How does a binder grip a protein surface where oily side chains lie among charged ones? Covering the first pushes water away, which helps, but covering the second carries a cost unless they find polar partners. This is the problem posed by a site, made largely of β-strands, on the Co2+/Mg2+ efflux protein ApaG from Flavobacteriales. All structures and binding outcomes here come from computation, not measurement.

The target sequence: MTTALNSGIIISVDSRYEEKFSNPIAKLYLFSYGIRIENKNEGAIQLISRYWKITDSNTHEREVKGEGVIGEKPIIKPGESYTYRSSCDFTTDMGKMSGYYVMKNLESGLNFNVEIPEFSLIVPYKLN

The starting binder, a 115-residue nanobody: EVQLVESGGGLVQTGDSLRLSCAASGSSFTLIIVAWFRQAPGKQRELVARVVLFDDPKYADFAKVRFTISRDTAKQTVYLQMSSLRPEDTAVYYCAVEFMEYDYWGQGTQVTVSS

This is the structural model for those sequences.
Amino acid sequence: MTTALNSGIIISVDSRYEEKFSNPIAKLYLFSYGIRIENKNEGAIQLISRYWKITDSNTHEREVKGEGVIGEKPIIKPGESYTYRSSCDFTTDMGKMSGYYVMKNLESGLNFNVEIPEFSLIVPYKLN
Amino acid sequence: EVQLVESGGGLVQTGDSLRLSCAASGSSFTLIIVAWFRQAPGKQRELVARVVLFDDPKYADFAKVRFTISRDTAKQTVYLQMSSLRPEDTAVYYCAVEFMEYDYWGQGTQVTVSS
Repeated sequence: MTTALNSGIIISVDSRYEEKFSNPIAKLYLFSYGIRIENKNEGAIQLISRYWKITDSNTHEREVKGEGVIGEKPIIKPGESYTYRSSCDFTTDMGKMSGYYVMKNLESGLNFNVEIPEFSLIVPYKLN
Repeated sequence: EVQLVESGGGLVQTGDSLRLSCAASGSSFTLIIVAWFRQAPGKQRELVARVVLFDDPKYADFAKVRFTISRDTAKQTVYLQMSSLRPEDTAVYYCAVEFMEYDYWGQGTQVTVSS
């Protein structure tokens, strides 16, 4: 689990290899990752958009920009958390992800970026 | 690259049941992250149900008892079984999937529930 604090927002990330959705013979390695976003600010915030940089161990990189997360733009009240789980697939047995969310402070109406800490996605047998 | 086509909507009466289908095409991937959303006239789009991996489905409060999301990965199809329909369920229902970190949306299917 990887955790970072930025602009009064705590981002925690956990990841796992999803063996049941993977097929190594076909070079399909699927991972899931859970994100917890905790608002330590005094005002409510809204998640507006996401940016991901995704790097495969064979050096292929891709970038994704999208509105919200998993179809939603959650409002997170002061002291509350929002969690979601998503997935990422690779053609190799390890890679990494990093990025940021664009958040909106609902009191000021101003947007700000919250960095998502880089995390690795590695099949368990590579760790042992 | 992913195309989603909803079907099964229509005009029904209060208390009826309806099954929505969403056919996915354009890739031979597994439906890992799937959801249904709805949007009534003049309102914001809202989550109805979502499934991620083999986790238990997440439902909006209005859907918990009356609606069931399911999927058939062999047919590349997502379903929403709706029962005990009410006039406030009238909306355009959208299928959504997340693949390669992108969200893909269908064009929607209209469900109209008369009293």

Numbering runs sequentially along each chain, not by an antibody scheme. Each variant is compared with the parent, the best design so far, and mutations always refer to the binder.

What happens with R50→E/L53→F in CDR2 together with D103→W in CDR3?

Result: The modelled interaction gets weaker. The binder's R50 forms a salt bridge with target E72 and a hydrogen bond to the backbone of target I70. Glutamate keeps neither and may be repelled by that acid. F53 leaves target F21, and W103 trades a salt bridge with target R50 for packing on target I70. The whole pose shifts, so no single mutation can be blamed.

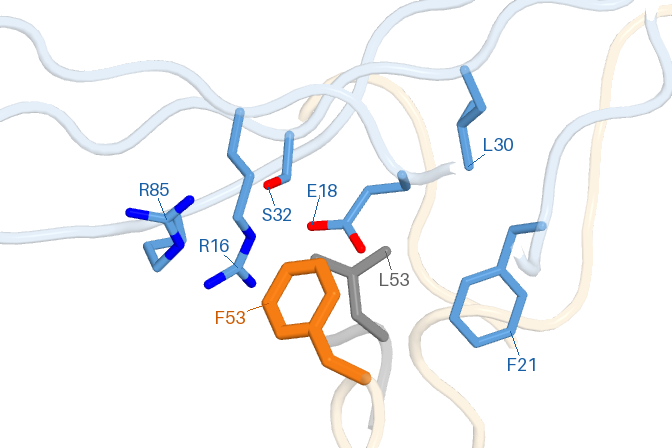
L53→F near target E18, F21, S32 and R85, with the old side chain gray, the new one orange and target residues blue. Only one of the repeated predictions is pictured each time, with dashes for its possible hydrogen bonds; only those that persist from model to model count as bonds in the text.

What does L53→Y do alone?

Result: It is expected to reduce affinity. Tyrosine packs on target E18 and F21 just as leucine does, while the binder's framework L47 loses target E72. The larger ring finds no new partner and may nudge the binder out of place.

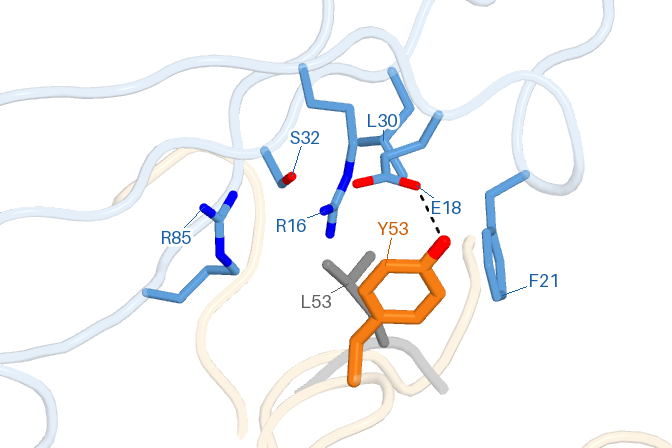
L53→Y near target E18 and F21.

How does I32→Q/R50→N/E101→R, one mutation in each CDR, fare?

Result: It is predicted to be strongly deleterious. No reliable binding pose emerges, so the new contacts are unknown. In the parent, I32 rests on target F21 and L30, R50 pairs with target E72, and E101 lies against target Y33, I54 and V64. Disturbing all three patches at once is probably too much.

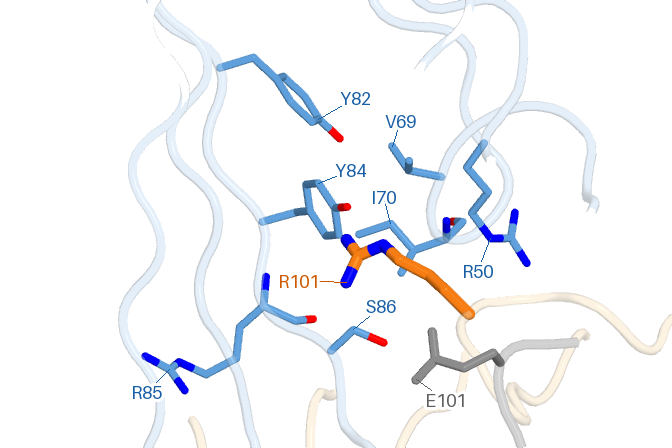
E101→R laid onto the earlier design's pose, with target R50, I70, Y84 and S86.

What about I32→V in CDR1?

Result: The modelled interaction gets stronger, and this variant becomes the parent. One carbon shorter, valine keeps target F21 but lets go of target L30, while the binder's E101 gains target M97. A smaller side chain may let the nanobody settle more closely elsewhere.

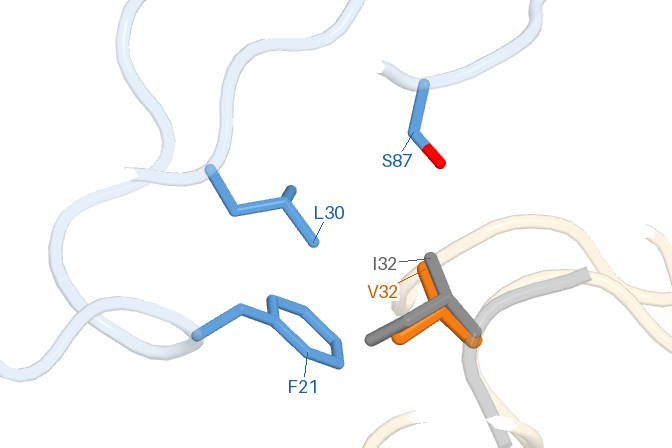
I32→V beside target F21, L30 and S87.

What comes of F29→I/L53→G/E101→L, spread over the three CDRs?

Result: A large drop in affinity is expected. Binder position 29 has no lasting target contact either way. G53 gives up packing on target E18 and R85 and only grazes target F21. L101 keeps target I54, V64 and C88 but loses M97, and its neighbours M100 and Y102 lose hydrogen bonds to target R62 and E63. CDR2 and CDR3 both seem to loosen, but the causes cannot be separated.

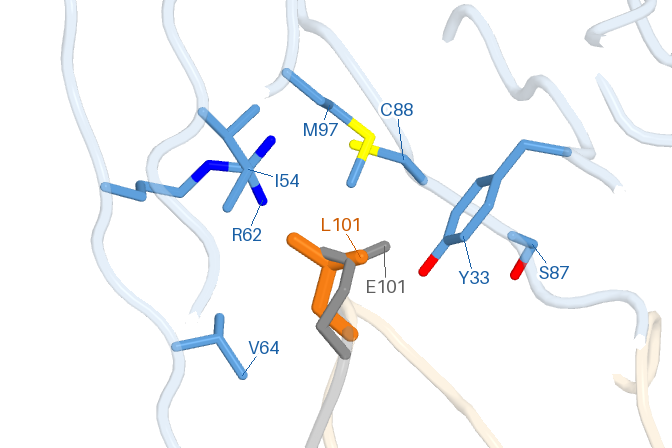
E101→L among target Y33, I54, V64, C88 and M97.

And F54→L in CDR2 with M100→R/E101→L in CDR3?

Result: This combination is predicted to be beneficial and is carried forward. L54 preserves packing on target K20 and F21. R100 replaces methionine's hold on target R62 and D89 with a salt bridge to D89, despite lying near the positive R62. L101 sits against target Y33, I54, V64, C88 and M97, a mostly nonpolar pocket that plausibly suits leucine better than a charge. The credit belongs to the set, since the previous variant also carries L101.

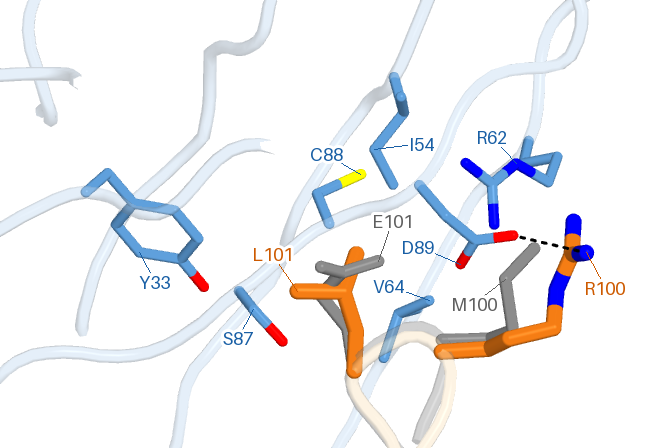
E101→L and M100→R with target Y33, I54, R62, V64 and D89.

What is the effect of I33→V in CDR1?

Result: It is predicted to be neutral, so the parent stays. Isoleucine packs on target S86, whereas valine just brushes target I70, S86 and S87. The binder's L101 picks up target W52, perhaps offsetting the lighter contact.

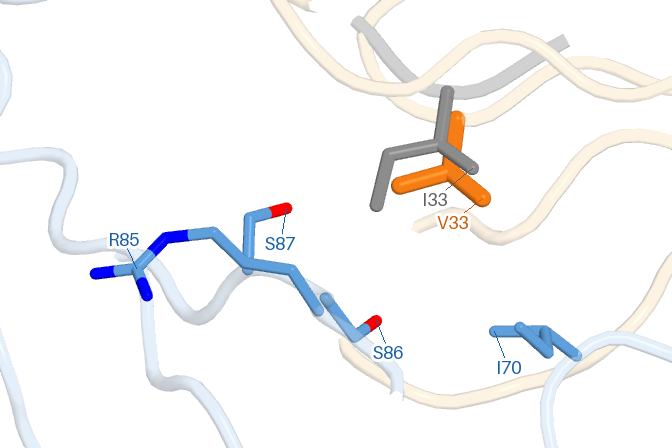
I33→V near target I70, S86 and S87.

How about F29→I, also in CDR1?

Result: The modelled interaction is essentially unchanged, and the mutation is not kept. Neither side chain holds the target consistently, which probably explains the indifference, although the binder's T30 slips off target F21.

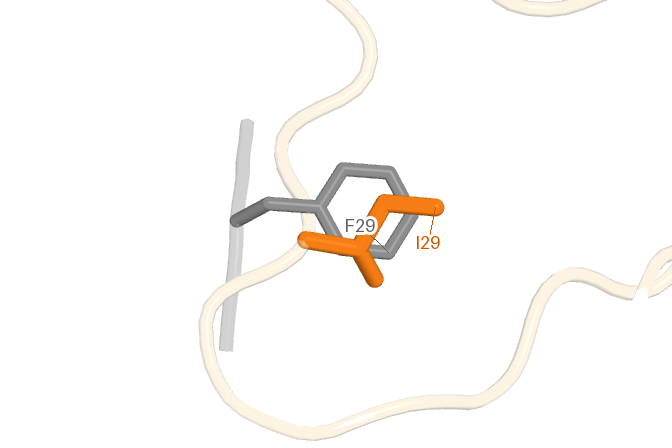
F29→I, with no target residue close enough to be drawn.

What follows from L53→I/D55→E in CDR2 plus Y102→F in CDR3?

Result: The modelled interaction gets much weaker. I53 keeps target F21 but loses E18. E55 turns a faint contact into a salt bridge with target R85, while F102 still packs on target V64 but no longer hydrogen-bonds to the backbone of E63. The binder's V32 and R50 lose contacts too. Conservative changes can apparently add up to more than a new salt bridge repays.

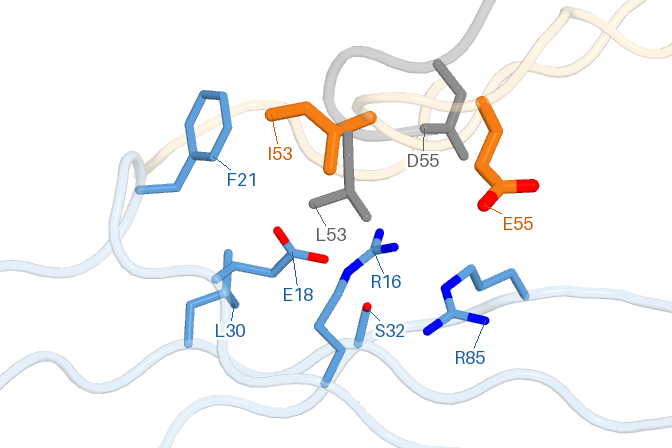
L53→I and D55→E near target R16, E18, F21 and R85.

What does I33→Q/E98→S, in CDR1 and CDR3, bring?

Result: Affinity is expected to fall. Q33 adds hydrogen bonds to target S86 and S87, but the short S98 drops glutamate's bond to target S86. The new bonds may not cover that loss plus the cost of stripping water from an amide.

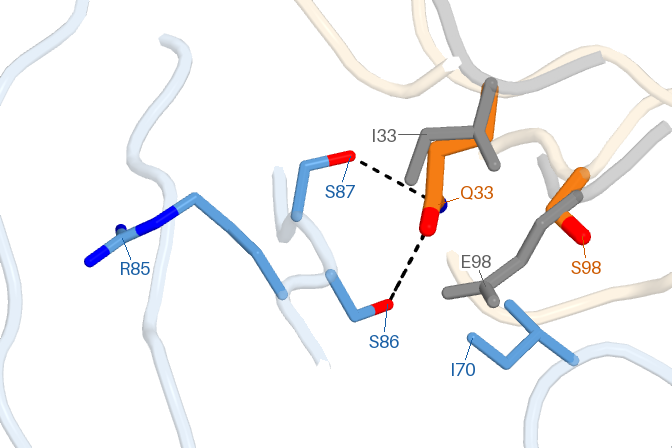
I33→Q and E98→S beside target S86 and S87.

How does L31→V/V34→M in CDR1 combine with D103→L in CDR3?

Result: The trio is expected to enhance affinity and becomes the parent. Binder positions 31 and 34 make no regular target contact before or after. L103 exchanges aspartate's salt bridge with target R50 for packing on target I70, and CDR1 gains contacts with target L28, L30 and I70. Nonpolar packing seems to outweigh the bridge and two hydrogen bonds lost elsewhere, though the individual shares are not resolved here.

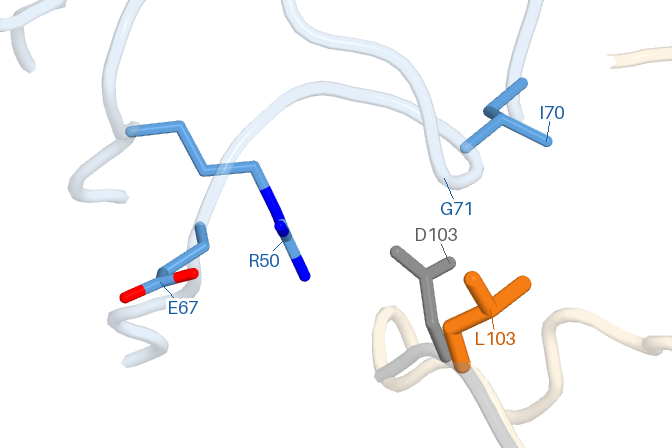
D103→L near target R50, I70 and G71.

What happens with I33→Y in CDR1 and R50→I in CDR2?

Result: The pair is predicted to be severely deleterious. Y33 hydrogen-bonds to the backbone of target I70 but leaves S86. I50 loses the salt bridge with target E72 and scarcely reaches I70, and the binder's F37 also comes off E72. Leaving that acid without its partner is a likely cost, though the bulky tyrosine may contribute.

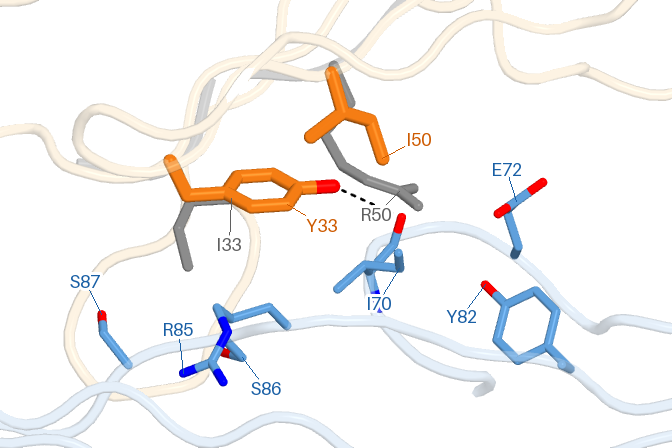
I33→Y and R50→I with target I70, E72 and S86.

What about V32→A/D55→Y/L101→R, one in each CDR?

Result: The modelled interaction weakens. A32 no longer reaches target F21 or L30. Y55 swaps a salt bridge with target R16 for a hydrogen bond to E18 and packing on E18 and R85. R101 keeps target I54 and V64 but loses Y33, and the binder's Y102 and L103 lose their packing. Alanine may be too small, and arginine too polar for the pocket.

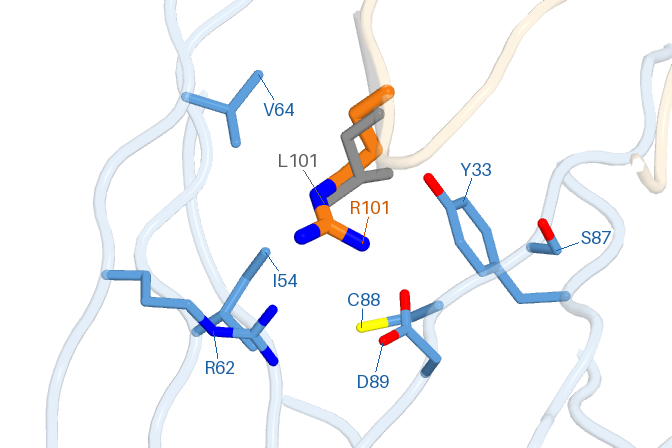
L101→R among target Y33, I54, R62 and V64.

How does I33→V in CDR1 fare alongside L53→G in CDR2?

Result: Together they are predicted to be beneficial, and both are kept. V33 retains target S86 and releases I70, while G53 only skims target E18 and F21. In return, the binder's V32, L54 and framework R71 gain target S87, K20 and F21, respectively. Less bulk may permit a closer fit. Given I33→V's earlier neutral result, glycine may matter more, but it is never tested alone and also appears in a much poorer variant, so context seems to count.

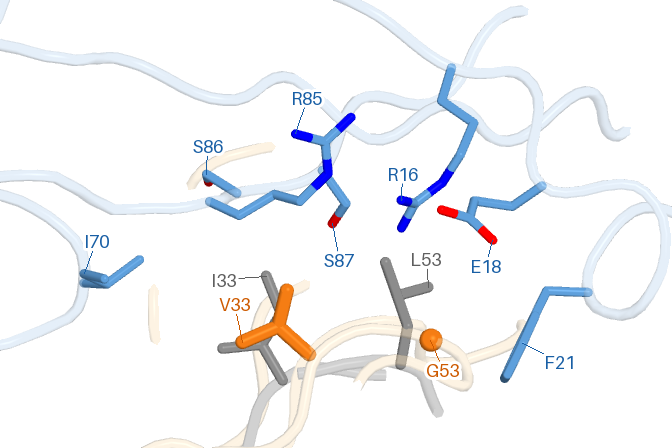
I33→V and L53→G with target E18, F21, I70 and S86.

What does S28→G/V31→P in CDR1 do together with Y102→Q in CDR3?

Result: No real change in affinity is expected, and the parent stands. G28 newly grazes target L28, and P31, like valine, grazes target F21. Q102 replaces packing on target V64 with light touches on target R50, V64 and K65. The binder's F29 gains target L28 and L30 as its T30 loses L30, so small changes may cancel.

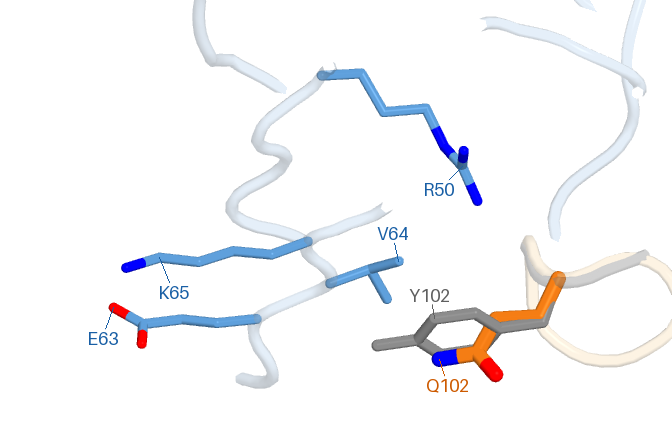
Y102→Q near target R50, V64 and K65.

What comes of F99→V/Y102→L/L103→D, all in CDR3?

Result: The set is expected to reduce affinity. Binder position 99 stays clear of the target, and L102 packs on target V64 as tyrosine does. The clearest change is at D103, which leaves target I70 and hydrogen-bonds to the backbone of target G71.

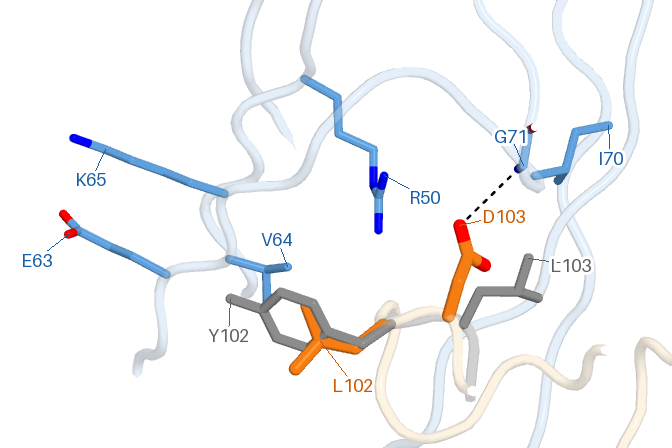
Y102→L and L103→D near target V64, I70 and G71.

And L103→D by itself?

Result: This mutation is predicted to be deleterious. Aspartate touches target I70 and bonds to the backbone of target G71, but its original salt bridge with target R50 does not return. A carboxylate is probably a poorer neighbour for I70 than leucine, which supports a role for L103 in the earlier gain.

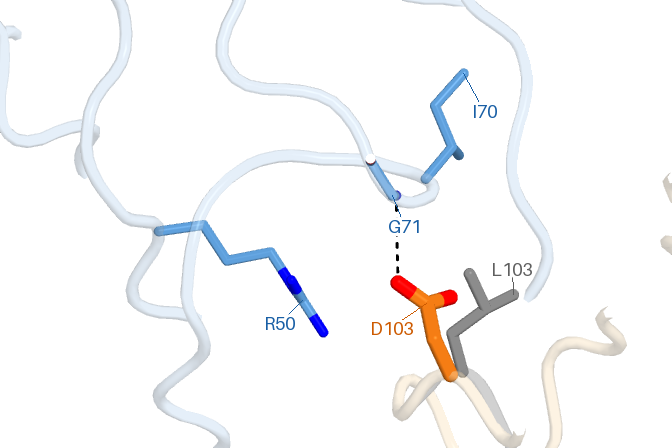
L103→D beside target R50, I70 and G71.

What is the effect of L54→F/D55→G in CDR2 with L101→I in CDR3?

Result: The modelled interaction becomes far weaker. F54 packs on target K20 and F21 as leucine does, but G55 forfeits the salt bridge with target R16. I101 keeps target I54 and V64 while trading Y33 and C88 for W52. The lost charge pair and the differently branched side chain in the pocket could both contribute.

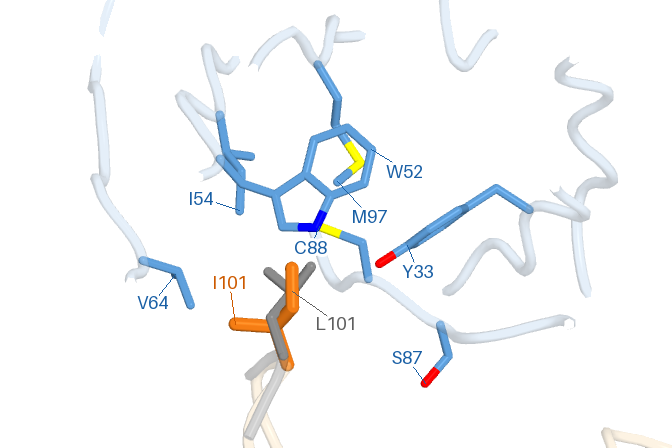
L101→I among target Y33, W52, I54, V64 and C88.

The best design overall is the one produced by I33→V/L53→G. It carries L31→V/I32→V/I33→V/V34→M/L53→G/F54→L/M100→R/E101→L/D103→L, has a confidently modelled interface, and is predicted to bind much more strongly than the start.

Its sequence: EVQLVESGGGLVQTGDSLRLSCAASGSSFTVVVMAWFRQAPGKQRELVARVVGLDDPKYADFAKVRFTISRDTAKQTVYLQMSSLRPEDTAVYYCAVEFRLYLYWGQGTQVTVSS

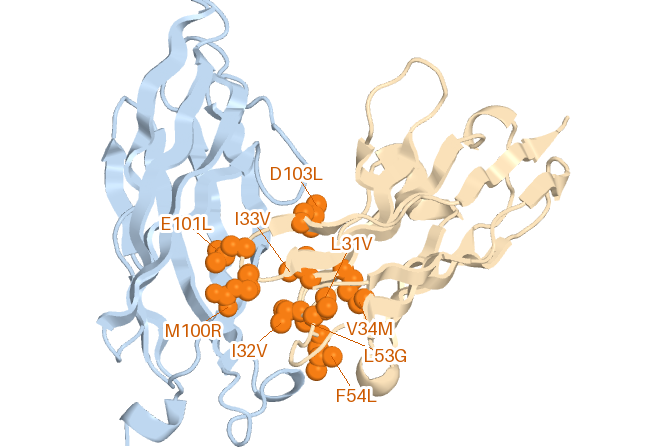
The whole final complex, with the target pale blue, the binder pale orange and side chains that differ from the start as orange spheres.

So what does this target want from a binder? The predictions favor compact nonpolar side chains on three patches. Binder V32 and L54, helped by T30, surround target F21. Binder L101 fills the pocket of target Y33, I54, V64 and C88, and binder L103 rests on target I70. The preferences for valine at 32 and for leucine over aspartate at 103 are the firmest, as each is tested alone.

Around these patches, the predictions favor matched polar partners: binder R50 with target E72, binder D55 with target R16, binder R100 with target D89, and binder E98 with target S86 and S87. Every variant that replaces the binder's R50, D55 or E98 fares worse, though always alongside other mutations.

They favor small residues at binder positions 33 and 53, ending with valine and glycine. Judging partly from combined mutations, the things to avoid are aromatic rings at those two positions, arginine at 101, aspartate at 103, and giving up an established contact simply to add a hydrogen bond.